Sequence changes in an antibody Fv directed at a Nocardia DUF4232 protein

An arginine on a β-strand, with a long aliphatic stem and a charged tip, marked the site addressed on the target, a DUF4232 domain-containing protein from Nocardia. Nearby lay a tryptophan and a stretch of strand built from glycine, serine and threonine. The binder was an antibody Fv. All structures and effects on binding were computed predictions, not measurements.

Target sequence: MSLKNGRAQRFSVRTGVVAAATIGAVIGLTGPAAAGTTDPAVQFTPTLTRLPGSNCAAIINAETTPQPRSGEFAVKVTITRTGESCGAFRIAVNWRNLDSGSTGGQSDRVDENGVLEQPGGVITGMGMGPGRGRVEAWIDPTDESYPQRQDLEHIAGTVSVTLG

Starting design: VH: QVQLQQSGAELSKPGASVKMSCKASGYTFTDFDMHWIKQRPGQGLEWIGYINPENGYTEYNQNFKDKATLTADKSSSTAYMELSSLTSEDSAVYYCARQEKVIFYWGQGTTLTVSS VL: DIQLTQSPSSLAVSAGDNVTMSCKSSQSLLSSIEKKNYLAWYQQKPGQSPKLLIYWASTRHSGVPDRFTGSGSGTDFTLTISRVQVEDLAIYYCHQSFMLYTFGGGTKLEIK

Here is the predicted structure of the unmutated complex.
């Protein structure tokens, strides 16, 4: 058993260049392990996606940012669009905790002007808490269909990070 | 040995709510996520959601976000699911299952019948 | 959301036959980091809870007979049962845990 088959099996994965992103950073934690705030900021590989609209596409660059609570993370996104009169869409950040087996995610809306509705371009919230362990995350852009959102044609950016 | 013991069958009326339980034993309750799965008579399996009993984190199938509420009580090693605004479509067997990596270990199921 | 489509919905065979059933995913279930497919197969006999047969697409769970074989990768997966026995009468479900959790619609195996 041991918590998710390897509480002692901390798996460290290093992928790509880590850019220092300060959005969402919190300083001043206490306790023996100020987990979360010591997690690395890691860049996703780029997400390439088609968007609603005529000849519309985007590159989504993303980077993890640490959060004050252990086992949580946020994602700062930068969206570069091409095309005219492109429609709104959603960015889903999906994750899997490789140590626990849990999966989850958070999606947020990007308006018709290409602006993420979350402040500062940061995807965060109740869905961004995979827990401690080795976490794999990826980005799925979707349309706004209801009740089931449909994936846009895309190549997902990915990241691996260990959350403390 | 049985590791997940679910509460007994329920008979409810439309519009009511019901809360069923899944008591864990034989392992550390907070080490594993607890899932709930619906199976209508003669139909397939439908994932409802999970709760992490350690910190209360939940994930839900989009179709159940307004129907099901998952909670857990660490002191009794018991997970709960409440179904609200019952209709005949909620009549089913409901399973709890603990997740260990990619493997589910299932309870015996709780049968809910919703009839007018 | 990841959809799983199983086929056929049912099949009837004689004891001793070999059977094959399919599970197709709307998205790849292959983790680029672990190089594992997050696909499992469950067996549900009448009146029972589901029982794990195969995980990571092709790994048999402890105690599962060698006649159960899982194969495939990415979006296309197969469960093969060699020399079907009467006790294999069940509904077989594929299950993905790559992004959240989804069950296929099931394949019902009957003995003629």

Binder residues carry the prefix VH or VL, and residues without a prefix belong to the target. Numbering is sequential along each chain and follows no antibody scheme.

In the starting model, VL Y38 and VL F98 rested against the arginine, R96, while VL M99 lay against N94 and W138. The strand from G101 to G105 formed hydrogen bonds with VH D33, VH Y50, VH E59, VH Q99, VL L100 and VL Y101, mostly through its backbone. This design was the first lead.

(1) Against the target, the VL Y101→T variant was predicted to perform far worse than the starting design. The tyrosine, in CDR-L3, had hydrogen-bonded to the backbone of G101 and T103, and with threonine the Fv could not be placed reliably. Threonine also has a hydroxyl, but probably held it too close to the loop to reach the strand. The change was discarded.

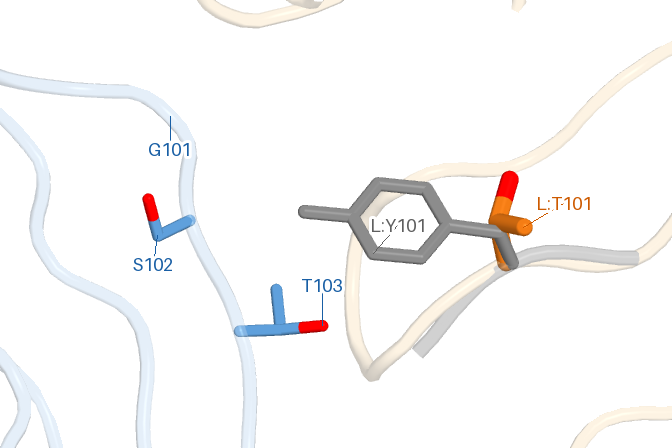
VL Y101→T overlaid on the earlier pose, with the old side chain in gray, the new one in orange and target residues G101, S102 and T103 in blue. These views use one predicted model apiece and draw its polar contacts as dashes; the text counts only contacts that most of the models share.

(2) The next variant carried VH G56→D, which improved predicted binding. Neither residue at this CDR-H2 position made a lasting contact with the target, so the contacts did not explain the gain. Aspartate is less flexible than glycine and may have steadied the loop. The variant became the current lead.

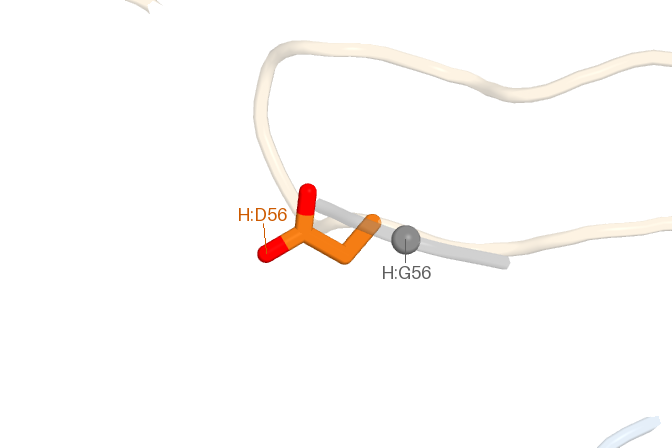
VH G56→D, with no target residue near enough to be drawn.

(3) Together, VH D33→E, VH E100→G, VL F98→H and VL L100→V were a large loss for predicted binding. In the lead, VH D33 in CDR-H1 hydrogen-bonded to S102, and VH E100 in CDR-H3 only grazed S100. In CDR-L3, VL F98 lay against R96 and bonded to it through its own backbone, while the backbone of VL L100 bonded to T103. The variant gave no dependable binding geometry. A longer acid at S102 or a smaller, more polar ring at R96 could have been responsible, but the four effects could not be separated. None of the changes was kept.

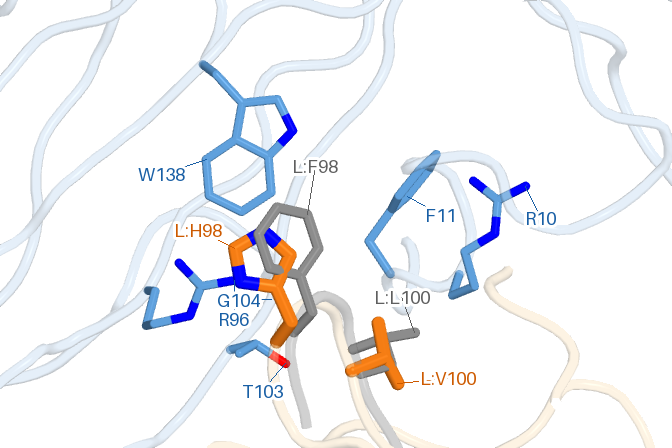
VL F98→H and VL L100→V overlaid on the earlier pose, near R96, T103, G104 and W138.

(4) According to the structural model, combining VH E54→D, VH T58→D, VL Y38→R and VL L100→T greatly decreased binding. In CDR-H2, VH E54 had formed a salt bridge with R132, whereas VH T58 had no consistent partner. VL Y38 in CDR-L1 had leaned on R96, and VL L100 had supplied its backbone bond to T103. The new complex was too uncertain to interpret. Placing an arginine beside R96 and shortening the acid that reached R132 were both plausible costs, though neither was tested alone. The lead was unchanged.

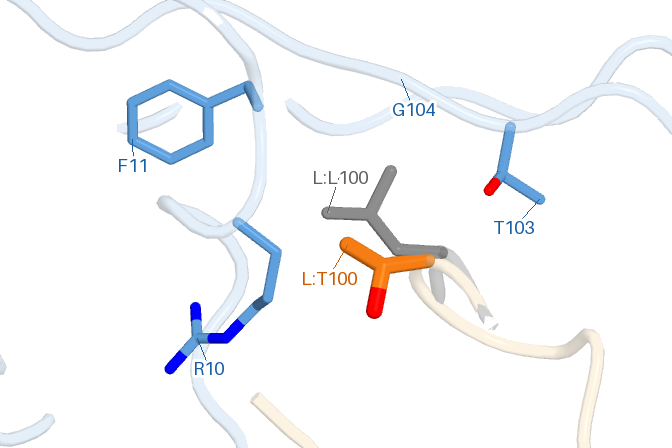
VL L100→T overlaid on the earlier pose, near R10, F11, T103 and G104.

(5) Predicted affinity after VH Y57→R stood far below that of the current lead. This CDR-H2 tyrosine had covered W95, M126, G127 and G129 and hydrogen-bonded to the backbone of G127. With arginine, no convincing placement emerged. A patch of nonpolar side chains and glycine backbone probably suited a flat ring better than a flexible, charged chain, and the tyrosine stayed.

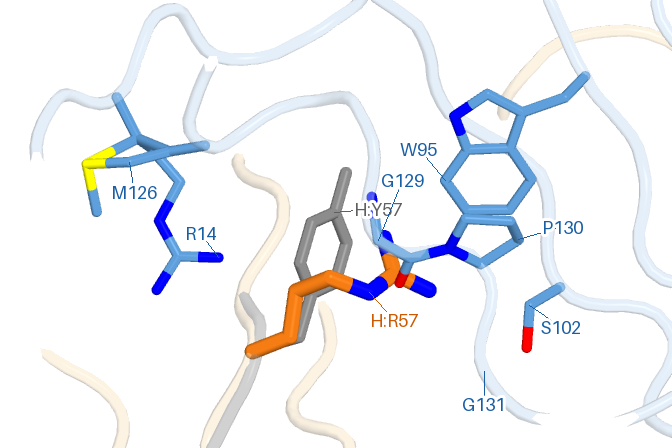
VH Y57→R overlaid on the earlier pose, near W95, M126 and G129.

(6) Variant VL Y38→W gave a large loss of predicted affinity. The tyrosine had sat against R96, and the tryptophan variant had no well-defined position on the target. Either ring can stack on an arginine, so aromatic character alone appeared insufficient, and the larger indole may have fitted poorly. The change was dropped.

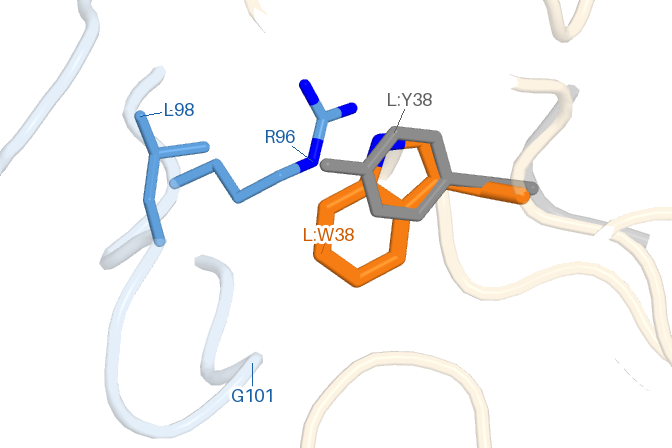
VL Y38→W overlaid on the earlier pose, near R96, L98 and G101.

(7) Against the target, the VL F98→Y variant was computed to perform far worse than the current lead. Phenylalanine had combined ring packing on R96 with a backbone hydrogen bond to it, and neither could be confirmed in the uncertain new model. Since tyrosine adds only a hydroxyl, the ring tip may have had no room or no partner for a polar group. Phenylalanine was retained.

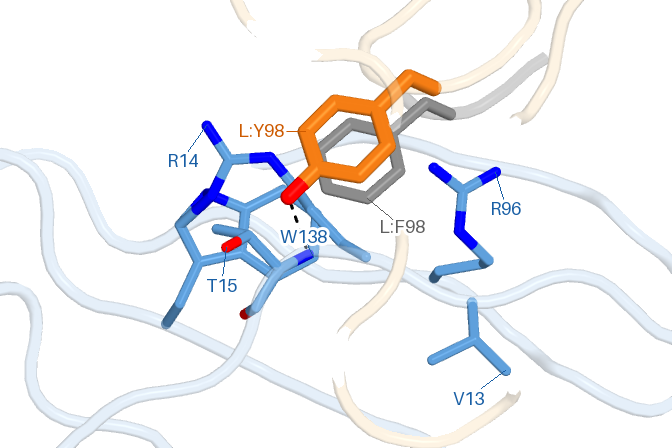
VL F98→Y, near V13, R14, T15, R96 and W138.

(8) Next came VH D33→H, which sharply worsened predicted binding. Aspartate had hydrogen-bonded to S102, whereas the histidine variant could not be positioned with any certainty. A compact carboxylate is a good acceptor for a serine hydroxyl, and a bulkier, largely neutral ring probably could not reproduce that arrangement. The lead kept its aspartate.

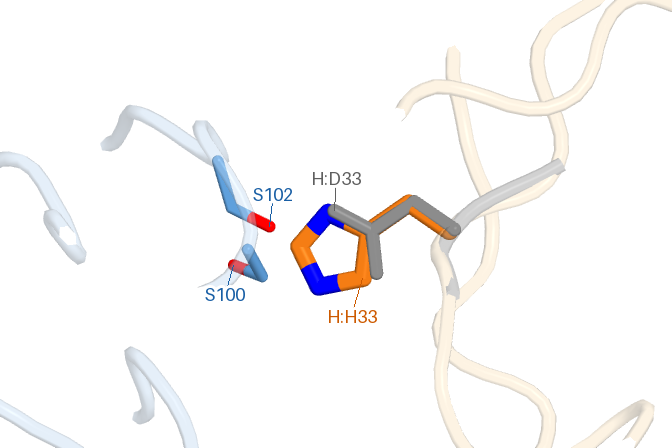
VH D33→H overlaid on the earlier pose, near S100 and S102.

(9) VL Y101→F was a large loss for modelled binding. The change preserved the ring but removed the hydroxyl available for bonding to the backbone of G101 and T103, and no trustworthy complex resulted. Taken with the threonine in variant 1, this suggested that the position needed both a hydroxyl and a ring long enough to deliver it. Tyrosine remained in place.

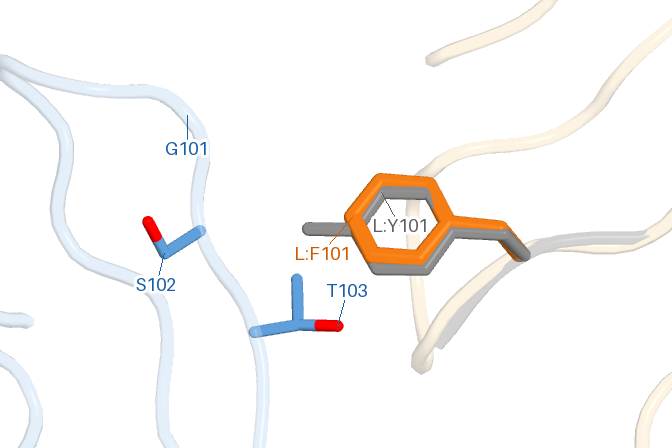
VL Y101→F overlaid on the earlier pose, near G101, S102 and T103.

(10) According to the structural model, VH E54→W, VH E59→S, VL I33→Q and VL E34→M together greatly decreased binding. In the lead's CDR-H2, VH E54 paired with R132, and VH E59 lay over G104 and bonded to the backbone of G105. In CDR-L1, VL I33 touched E136, and VL E34 rested on L98, close to the like charge of E136. The variant had no reliable pose. Any relief of that repulsion may have been outweighed by the loss of the two VH acids, but no single change could be blamed. All four were discarded.

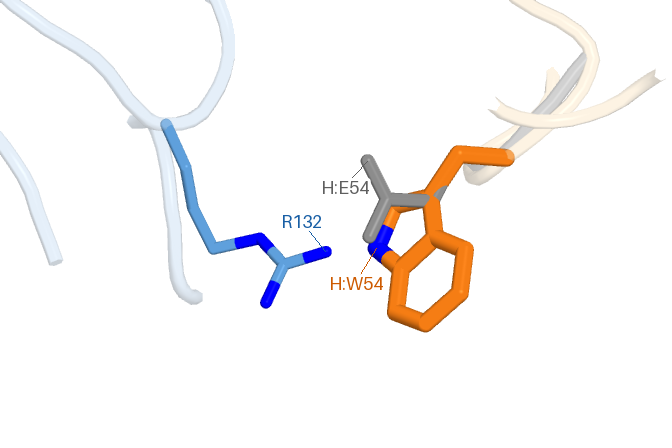
VH E54→W overlaid on the earlier pose, near R132.

(11) Predicted affinity after VL M99→F stood above that of the current lead. In that lead, the CDR-L3 methionine packed only against N94, while phenylalanine reached N94, G104 and W138. The Fv also shifted, bringing VH K101 against D99 and VL E34 into a salt bridge with R134. A broad, rigid ring probably filled the space beside W138 better than a flexible thioether. The change was carried forward alongside VH G56→D.

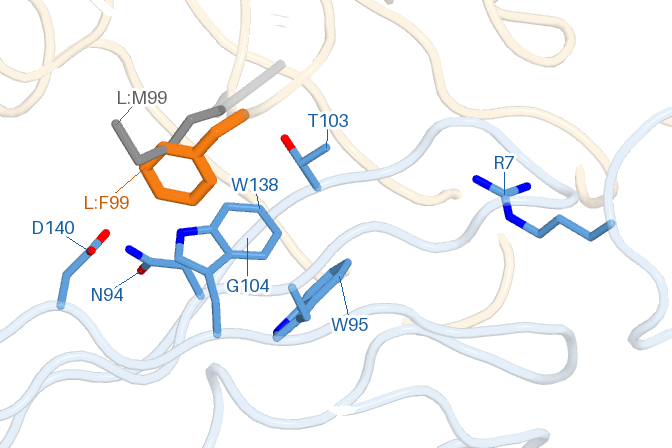
VL M99→F, near N94, G104 and W138.

(12) The variant combining VH D31→Q, VL S32→P, VL I33→T and VL H61→Y gave a gain in predicted affinity. VL I33 had packed against E136 and S160, and its replacement hydrogen-bonded to E136. VL S32 had only brushed E136, and proline made no persistent contact. VH position 31 in CDR-H1 and VL position 61 in CDR-L2 had no stable partner before or after. As the pose moved, the framework residue VL D1 gained a hydrogen bond to Q148, while VL E34 lost its bridge to R134 and VL F98 lost contact with W138. A hydroxyl suits a carboxylate, making threonine a plausible contributor, but its effect was not isolated. All four changes entered the lead.

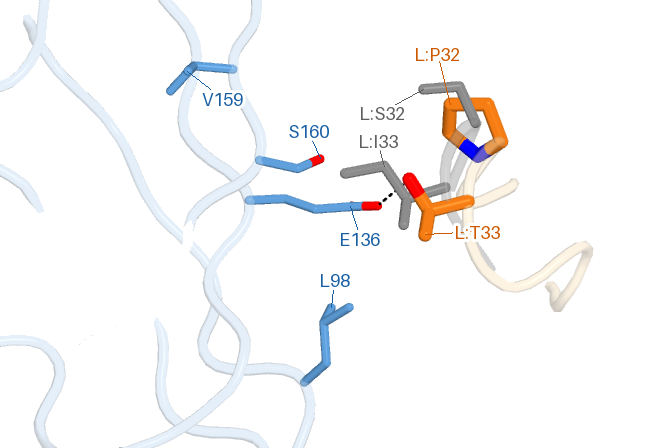
VL I33→T and VL S32→P, near L98, E136, V159 and S160.

(13) Against the target, the VL L100→R variant was predicted to perform about on par with the current lead. Arginine made the same backbone hydrogen bond to T103 as leucine, and a shift in pose brought VL Y101 against T103. A bond made by the main chain can survive a change of side chain, which probably explained the tolerance. With no clear gain, leucine was kept.

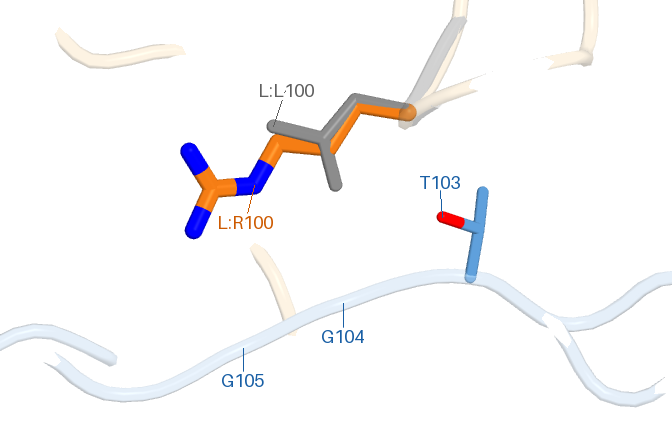
VL L100→R, with the old binder overlaid on the new pose, near T103, G104 and G105.

(14) Another variant joined VH Y50→Q, VL S31→Y, VL Y38→W and VL L100→R, which together made predicted binding much worse. VH Y50 in CDR-H2 had bonded to the backbone of T103, but glutamine scarcely reached S102 and T103. VL S31 had only skimmed R96 and E136, whereas tyrosine lay against L98 and E136 and hydrogen-bonded to the latter. VL W38 extended from R96 to L98 and G101, and VL R100 preserved the backbone bond to T103. The shifted Fv regained the bridge from VL E34 to R134, but lost the contacts of VL D1 with Q148, VL T33 with E136 and VL E34 with L98. Added contacts from larger rings therefore did not ensure a better design. Variants 6 and 13 cast more suspicion on the tryptophan than on the arginine, and the lost VH Y50 bond may also have mattered. The lead stood.

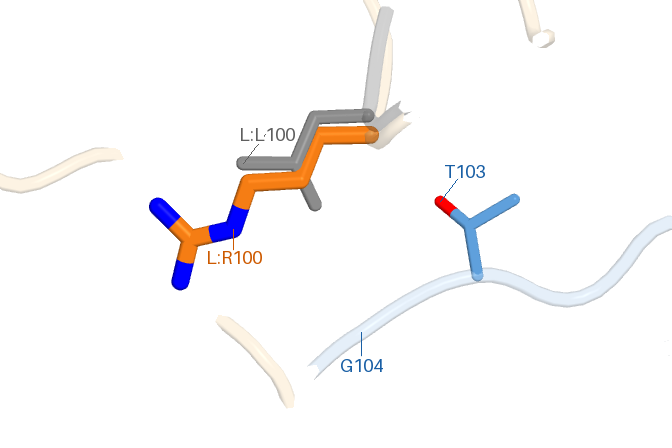
VL L100→R, near T103 and G104.

(15) VL F99→T was a large loss for predicted binding. Phenylalanine had packed against N94 and W138, while threonine, in an altered pose, made only glancing contact with T103 and W138. Together with variant 11, this suggested that the position needed a large nonpolar side chain to span the gap. Phenylalanine was retained.

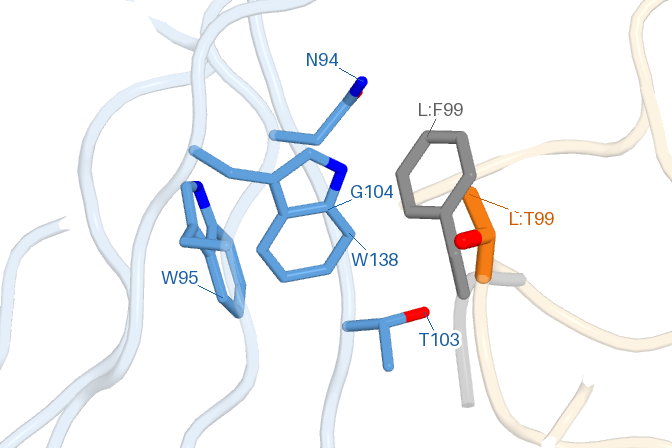
VL F99→T, near N94, T103 and W138.

The best design was variant 12, which carried VH D31→Q, VH G56→D, VL S32→P, VL I33→T, VL H61→Y and VL M99→F. It was predicted to bind far better than the starting design, and its interface was modelled with confidence.

Final design: VH: QVQLQQSGAELSKPGASVKMSCKASGYTFTQFDMHWIKQRPGQGLEWIGYINPENDYTEYNQNFKDKATLTADKSSSTAYMELSSLTSEDSAVYYCARQEKVIFYWGQGTTLTVSS VL: DIQLTQSPSSLAVSAGDNVTMSCKSSQSLLSPTEKKNYLAWYQQKPGQSPKLLIYWASTRYSGVPDRFTGSGSGTDFTLTISRVQVEDLAIYYCHQSFFLYTFGGGTKLEIK

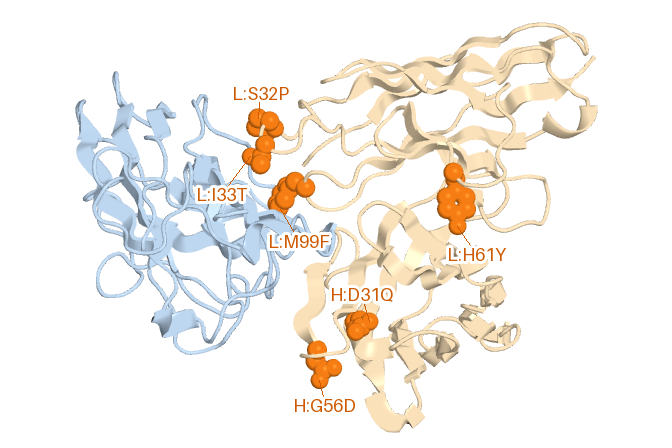
The whole final complex, with the target in pale blue, the binder in pale orange and side chains that differ from the start as orange spheres.

Overall, the predictions favored a binder that hydrogen-bonded along the target strand from G101 to T103 and set aromatic rings on the surrounding surface. Single changes supported tyrosine at VL 101 for the strand backbone, aspartate at VH 33 for S102, and tyrosine at VH 57 for M126 and G127. They also supported tyrosine at VL 38 and phenylalanine at VL 98 around R96, and phenylalanine at VL 99 against N94 and W138. Aspartate was preferred to glycine at VH 56, despite having no lasting target contact.

VH Y50 and VH Q99 added bonds to the strand, VH E59 covered G104, VH K101 met D99 and S100, and VL T33 offered a hydroxyl to E136, although none was tested alone. VL 100 bonded through its backbone and accepted either leucine or arginine. The predictions disfavored shortening VL Y101 or removing its hydroxyl, enlarging either ring at R96, shrinking VL F99, and placing arginine at VH 57 or histidine at VH 33. At several of these positions, even an exchange between similar aromatic residues carried a large predicted cost.